Side-chain replacements in a minibinder against Trichinella Atherin

Target, Atherin from Trichinella (possibly a single domain): MVTPWTRLDRVKAQVNVAASPSPSLVPPQNLEKDEFGLPTLRYDPVLVEAAKTDVQAWSVVQVRQFIEKLGFSKEAEHFERKAIDGRALLLLGVNDYLDSLQVNAGPALKIYRRICTLRGMISGNP

Starting binder, 66 residues: MSKKLKVILMILLYFAEAGVSDKIFKEFYRLVKKGGNLEEIKKFVRENWPEHKEDLLEILEEDDEQ

The two are predicted to dock like this:
């Protein structure tokens, strides 16, 4: 029995046609995957909006507001309590998210993945 | 990162995003923290998510050259 998402897992879709730097708001038509093998989040409006700003310069309050916009209001309080600014947000590794923020591991990993996506959006294309 | 860490993160994220029960997620996380090897991790995934993740694990094996 084959699940619906597995019909694309054996295809070497490594060929990228990102020759144009122009931003595109076209919704994804195919199942583009992120580095964890999950459907990409780079078209999420919260992440798209954030990537247009200077995230490394974000204050602690701005980080908290961003985490809230992602849908993690309870966890956002812990980011503020630990004084996580934009620089820290982008520098922290997975173990820091799991062990140092005093948030449940599930939400912590979800947030970590979204930050990984954001990091790639910032460093991949100006 | 090691092959084990990549597989662990991928599985942890899949469980987190799929919304599996808190009990299952915590048990898996505990297995990861005590240093469970790849075979223990695969066994846990098969027992708690029996049908849908073999292809995922196979993809990781194909992509991991180290």
């Amino acid at each position: 029995m084959v699940t619906p998402w597995t019909r694309l897992d054996r295809v070497k879709a490594q060929v990228n046609v990102a020759a144009s730097p122009s931003p595109s708001l076209v919704p994804p038509q195919n199942l583009e995957k992120d580095e964890f093998g999950l459907p990409t989040l780079r078209y999420d409006p919260v992440l798209v909006e954030a990537a247009k700003t200077d995230v490394q310069a974000w204050s602690v309050v701005q980080v908290r507001q961003f985490i809230e916009k992602l849908g993690f209001s309870k966890e956002a309080e812990h980011f503020e309590r630990k004084a996580i600014d934009g620089r820290a947000l982008l520098l922290l590794g997975v173990n820091d998210y799991l062990d140092s923020l005093q948030v449940n591991a599930g939400p912590a990993l979800k947030i970590y993945r979204r930050i990984c996506t954001l990091r790639g959006m910032i460093s991949g294309n100006p | 990162m090691s092959k084990k860490l990549k597989v662990i993160l991928m599985i942890l994220l899949y469980f987190a995003e799929a919304g599996v029960s808190d009990k299952i997620f915590k048990e898996f996380y505990r297995l990861v923290k005590k240093g469970g090897n790849l075979e223990e991790i695969k066994k846990f995934v098969r027992e708690n998510w029996p049908e849908h993740k073999e292809d995922l694990l196979e993809i990781l094996e194909e992509d991991d050259e180290q």

The site combined a hydrophobic patch (target Phe36, Leu38, Val94, Leu98 and Leu109) with a basic cluster (Lys110, Arg113 and Arg114) and the acidic Asp99. The binder's first helix lay against the Phe36 loop and the basic cluster, while its second reached target Ala105, Leu98 and Asp99. All structures and binding effects here were computed, not measured, and may be mistaken. Each variant was built on and compared with the best design so far, called the reference.

1. Computationally, the binder carrying Glu51→Asp + Ile59→Asn bound more favorably than the starting design. Neither original residue had a steady target contact. Afterwards, binder Asp51, in a loop, just grazed target Thr6, and Asn59, in the fourth helix, still made no lasting contact. The contacts did little to explain the gain, and both replacements were carried forward.

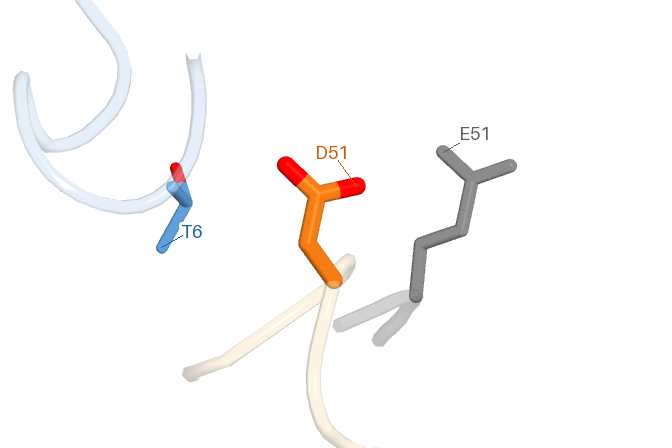
Glu51→Asp near target Thr6, with the old side chain in gray, the new one in orange and target residues in blue. The close-ups each come from a single predicted structure, whose polar contacts are dashed; the discussion ignores those that don't recur across predictions.

2. Ala16→Gly + Glu17→Asp + Phe25→Leu made the binder stick far less tightly in the prediction, and no reliable binding arrangement emerged. In the reference, binder Ala16 had hydrogen-bonded through its backbone to target Lys110, Glu17 had formed salt bridges with target Arg113 and Arg114, and Phe25 had covered target Ala105, Gly106 and Leu109. Glycine tends to loosen helices and aspartate has less reach than glutamate, but the three effects could not be separated.

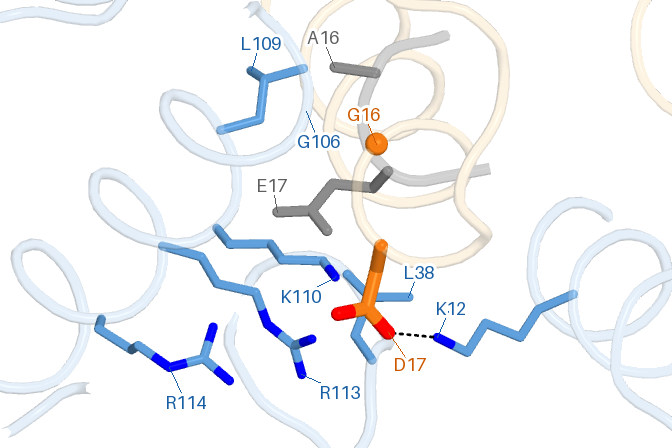
Glu17→Asp and Ala16→Gly, with target Gly106, Leu109, Lys110, Arg113 and Arg114.

3. Phe25→Ile was a predicted gain for binding and joined the reference. In the second helix, the isoleucine kept the contacts with target Ala105 and Leu109 but left Gly106. The binder shifted: its Ala16 traded target Lys110 for Gly106 and Leu109, its Asp22 settled against target Asn104, and its Tyr29 left target Ala105. A smaller hydrophobic side chain probably let the neighboring residues seat better.

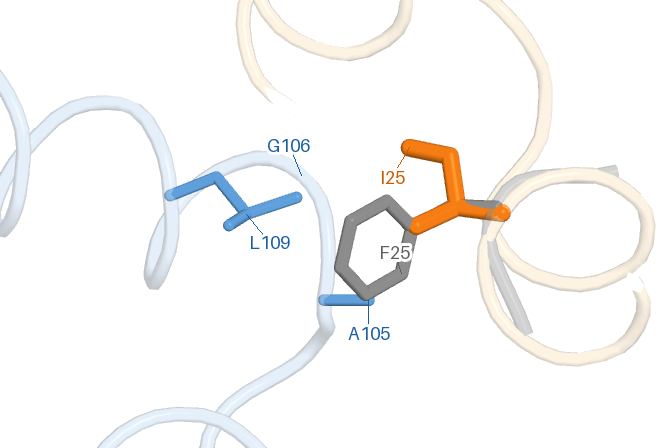
Phe25→Ile beside target Ala105, Gly106 and Leu109.

4. The predicted affinity of the Glu17→Lys variant came out far behind the reference. Both salt bridges to target Arg113 and Arg114 disappeared, and the lysine found no steady partner. The binder also moved, and its Tyr29 lost target Asp99. Reversing the charge opposite two arginines presumably turned attraction into repulsion, so the glutamate stayed.

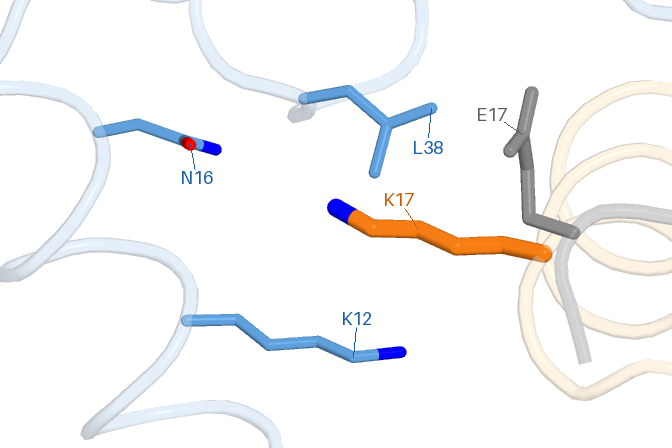
Glu17→Lys, with target Lys12, Asn16 and Leu38.

5. With Asp22→Tyr, the binder was computed to bind less favorably than the reference. The aspartate, in the second helix, had rested against target Asn104 and Ala105 and hydrogen-bonded to the backbone of Ala105 and Gly106. Tyrosine retained none of this. Backbone NH groups at the start of a helix welcome a short hydrogen-bond acceptor, a role the bulky ring probably could not fill.

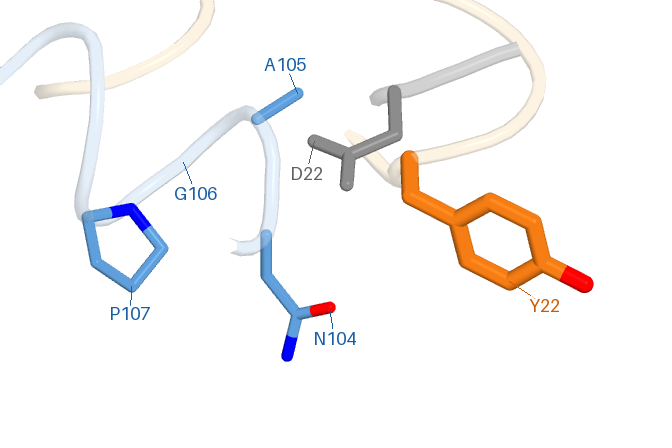
Asp22→Tyr beside target Asn104, Ala105, Gly106 and Pro107.

6. Put simply, Glu17→Gln + Tyr29→Ser left the modelled binder sticking much less tightly, without a dependable placement on the target. Glutamine removed the charge that had paired with target Arg113 and Arg114. Serine was likely too short to replace the tyrosine's packing against target Leu98 and Asp99 or its hydrogen bond to Asp99. Either loss, or both, could have been responsible.

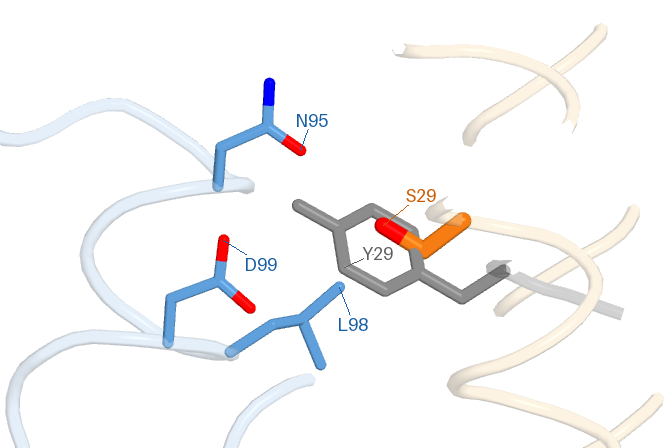
Tyr29→Ser, with target Asn95, Leu98 and Asp99.

7. Met10→Gly + Ala16→Glu + Ile25→Val was a large predicted loss for binding. Glycine only brushed target Phe36, where methionine had packed, and valine kept target Ala105 but lost Leu109. The new glutamate lay against target Gly106 and Lys110 without forming a salt bridge, and it too gave up Leu109. Despite a few new contacts elsewhere, binder Glu17 lost both arginine bridges and Tyr29 its hydrogen bond to target Asp99. Thinner hydrophobic packing and crowding at position 16 were both plausible causes.

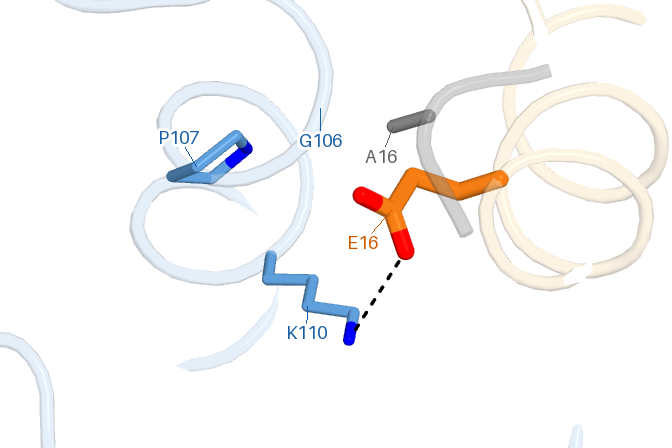
Ala16→Glu beside target Gly106, Pro107 and Lys110.

8. For Tyr14→Lys + Asp22→Thr, the computed affinity fell behind the reference. Lysine, in the first helix, still touched target Leu38 as tyrosine had. Threonine held on to target Ala105, including its backbone, but lost Asn104 and the hydrogen bond to Gly106. A new bond from binder Lys26 to the backbone of target Leu98 apparently did not compensate. The cost may have come from losing the ring, the aspartate or both.

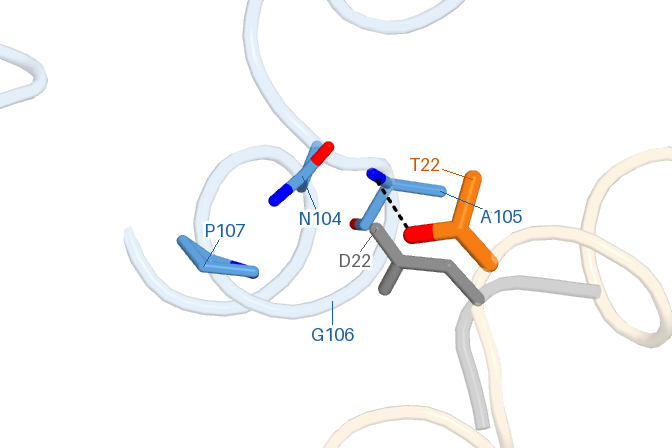
Asp22→Thr beside target Asn104, Ala105, Gly106 and Pro107.

9. Computationally, the binder carrying Asp22→Asn bound comparably to the reference, which stayed unchanged. Asparagine kept the packing against target Asn104 and the backbone hydrogen bond to Ala105, though not the one to Gly106. Binder Lys26 again reached the backbone of target Leu98. This suggested that a compact hydrogen-bonding side chain mattered more at position 22 than a negative charge.

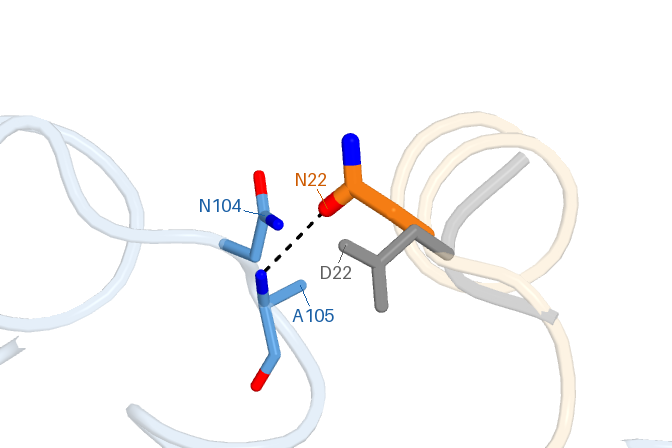
Asp22→Asn beside target Asn104 and Ala105.

10. Lys6→Arg left the binder sticking about as before in the prediction and was not kept. The lysine, early in the first helix, had no steady target contact, and arginine only skimmed target Glu35. The charges were complementary, but no salt bridge formed.

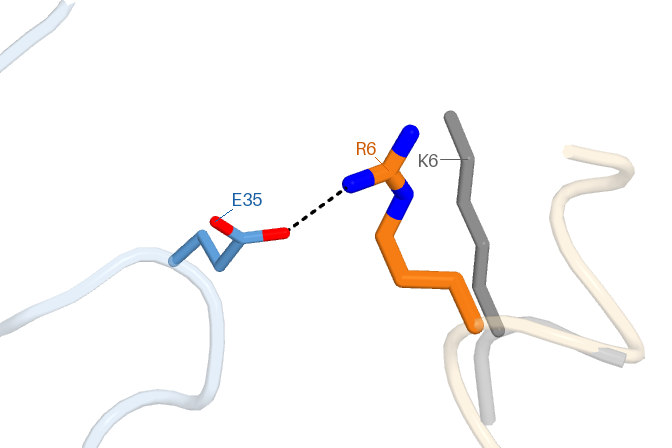
Lys6→Arg near target Glu35.

11. Tyr14→Trp + Asp22→Asn + Tyr29→Arg was a gain for predicted binding, and all three entered the reference. Tryptophan kept target Leu38 and added a hydrogen bond to the backbone of Phe36, something its ring NH can donate. Arginine preserved the packing on target Leu98, hydrogen-bonded to Asn95 and formed a salt bridge with Asp99, while binder Lys33 lost its own bridge to Asp99 as the binder shifted. Asparagine kept only the bond to the target Ala105 backbone. Since it had been neutral alone, the benefit more likely came from position 14, position 29 or both.

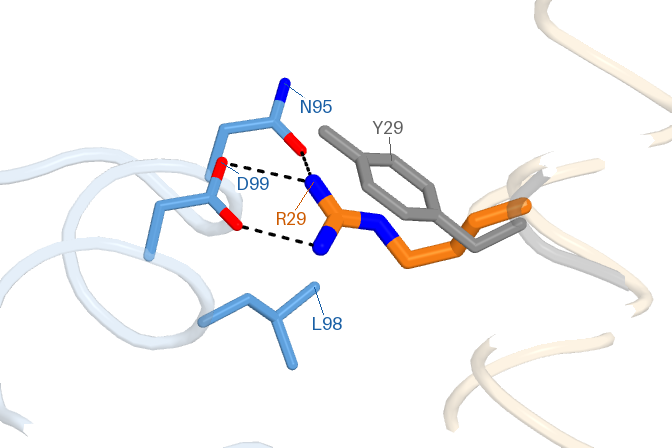
Tyr29→Arg, with target Asn95, Leu98 and Asp99.

12. The modelled affinity of the Leu9→Asp + Ile25→Val + Arg29→Thr variant came out behind the reference. Binder Leu9 had sat among target Phe36, Val94 and Tyr112, a greasy setting poorly suited to a short acid. The binder docked differently, with aspartate pairing with target Arg7 and touching Leu109, valine grazing target Val11, and threonine resting on target Leu8. Three anchors had changed together, so none could be singled out.

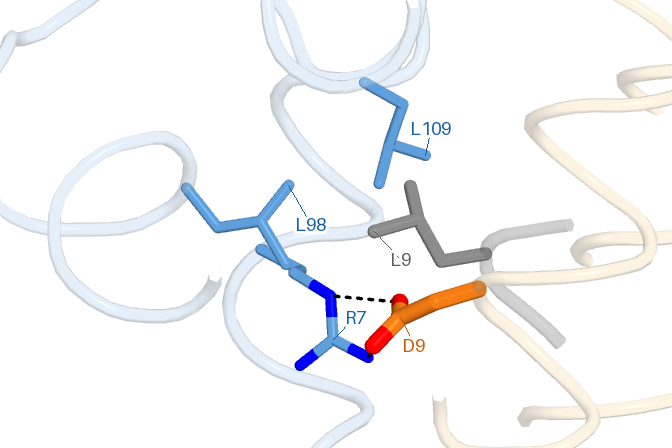
Leu9→Asp, with target Arg7, Leu98 and Leu109.

13. With Asn22→Asp + His52→Gly + Asp55→Glu, computed binding was comparable to the reference, and none was adopted. The binder shifted, and the restored aspartate regained its packing on target Asn104 and Ala105 and its hydrogen bond to the Gly106 backbone. Binder positions 52, in a loop, and 55, in the fourth helix, had no steady target contact before or after. Aspartate and asparagine again looked interchangeable at position 22.

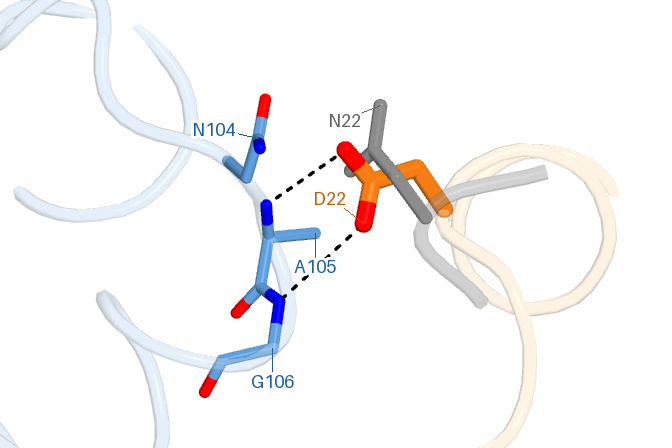
Asn22→Asp beside target Asn104, Ala105 and Gly106.

14. Lys6→Arg, tried on the updated reference, was predicted to leave the binder sticking just as tightly. The binder moved somewhat, but neither side chain held a steady contact with the target. Lysine was retained.

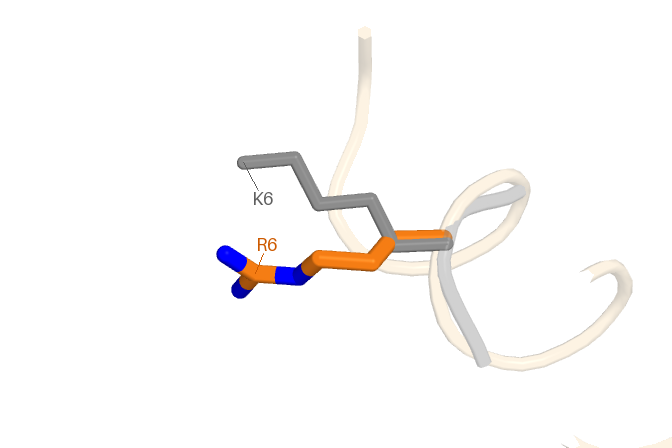
Lys6→Arg, with no target residue near enough to draw.

15. Leu13→Tyr + Arg29→Phe + Asp51→Asn was binding-neutral in the prediction and was not carried forward. Tyrosine kept target Phe36 and Arg113 but exchanged Leu109 for Tyr112. Phenylalanine replaced arginine's polar bonds with packing against target Val94, Asn95 and Leu98, and asparagine lost the aspartate's contact with target Val2. As the binder shifted, its Glu17 lost both salt bridges, while its Lys6 and Trp14 gained contacts along the target's Glu35 to Gly37 loop. New packing may have offset the missing charge pairs.

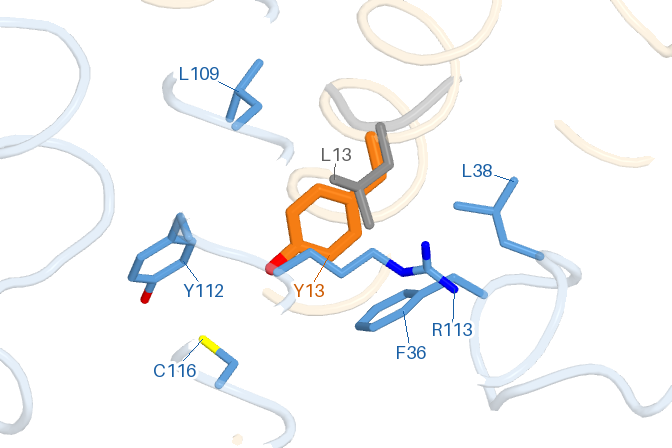
Leu13→Tyr among target Phe36, Leu38, Leu109, Tyr112 and Arg113.

16. The predicted affinity of Lys4→Met + Met10→Ile + Asp51→Gly came out even with the reference, which was left as it was. Binder position 4 made no steady contact either way, and isoleucine packed on target Phe36 as methionine had. Glycine gave up target Val2, and binder Glu17 stopped touching target Lys110. Those contacts seemed dispensable, and position 10 appeared to accept another sizeable hydrophobic residue.

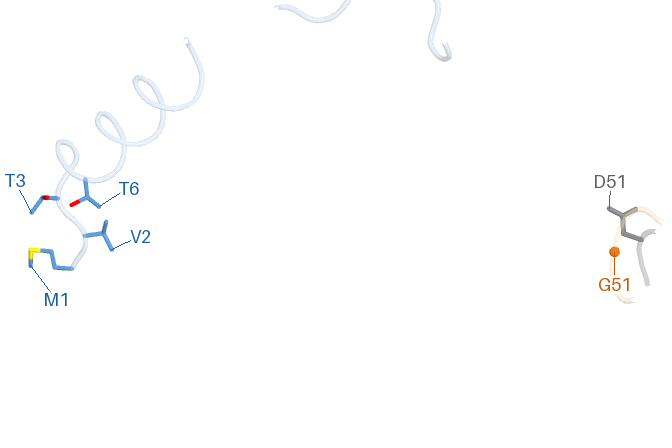
Asp51→Gly, with target Met1, Val2, Thr3 and Thr6.

17. Computationally, the binder carrying Leu9→Arg + Lys26→Glu bound more favorably, and it became the reference. Arginine kept leucine's packing on target Phe36, Val94 and Tyr112 while adding a salt bridge to Glu35 and a hydrogen bond to Tyr112. Its long stem could plausibly serve as the hydrophobic contact while its tip reached polar partners. Glutamate, in the second helix, barely reached target Ala105, where lysine had made no steady contact. Binder Trp49 also gained target Trp5, and Glu17 lost its contact with target Lys110. The contacts pointed toward position 9, but neither replacement was tested alone.

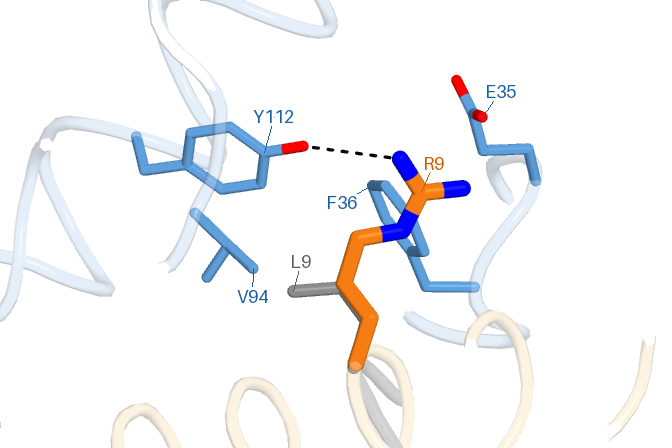
Leu9→Arg among target Glu35, Phe36, Val94 and Tyr112.

18. On this reference, Lys6→Arg made the binder stick less tightly in the model and was dropped. Position 6 still had no steady target contact, but the binder shifted and its Trp49 left target Trp5. That loss may have mattered, although the local contacts did not explain why a previously neutral replacement now carried a cost.

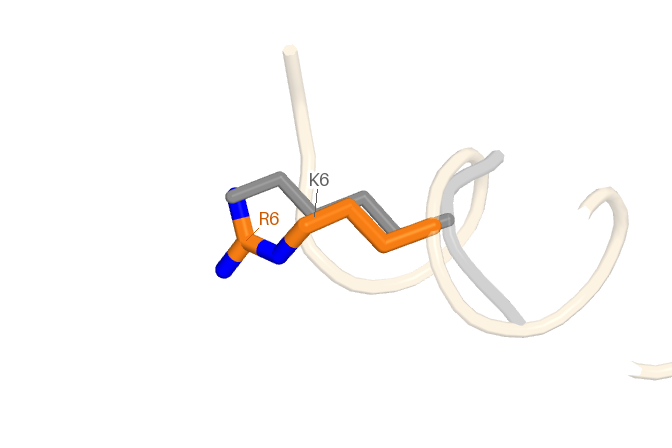
Lys6→Arg, with no target residue within drawing distance.

The best design overall was variant 17: MSKKLKVIRMILLWFAEAGVSNKIIEEFRRLVKKGGNLEEIKKFVRENWPDHKEDLLENLEEDDEQ

It carried Leu9→Arg + Tyr14→Trp + Asp22→Asn + Phe25→Ile + Lys26→Glu + Tyr29→Arg + Glu51→Asp + Ile59→Asn. Its predicted binding was far better than that of the starting design, and its interface was modelled with confidence.

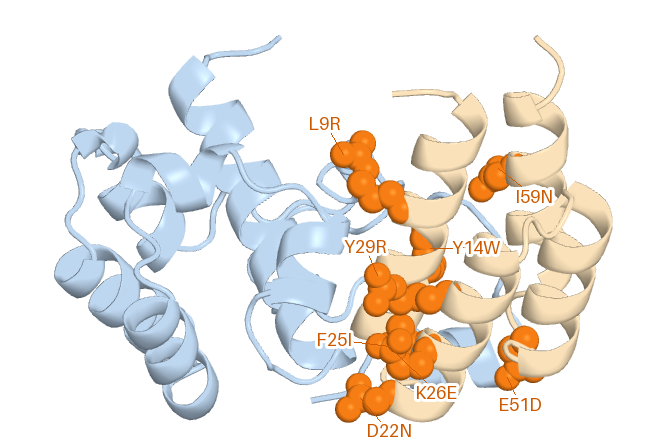
The final complex, with the target in pale blue, the binder in pale orange and side chains that differ from the start as orange spheres.

The predictions favored a hydrophobic core with matched charges around it. Binder Met10, Leu12, Leu13 and the small Ala16 covered target Phe36 and Leu109, and isoleucine suited position 25, over target Ala105 and Leu109, better than phenylalanine. Binder Glu17 faced target Arg113 and Arg114, and position 22 preferred aspartate or asparagine beside the target's Ala105 and Gly106 backbone. With less certainty, because they arrived in combinations, the predictions also favored large side chains that both pack and form polar bonds: binder Arg9 toward target Glu35 and Tyr112, Trp14 along the target's Phe36 loop, and Arg29 across target Leu98 to Asp99. Binder Trp14, Glu17, Ala18 and Trp49 additionally met target Trp5.

The clearest things to avoid, by these predictions, were lysine at binder position 17, tyrosine at 22 and, in the final background, arginine at 6. Combinations that put glycine at 10 or 16, glutamate at 16, aspartate at 9, aspartate or glutamine at 17, valine at 25, or serine or threonine at 29 also fared worse.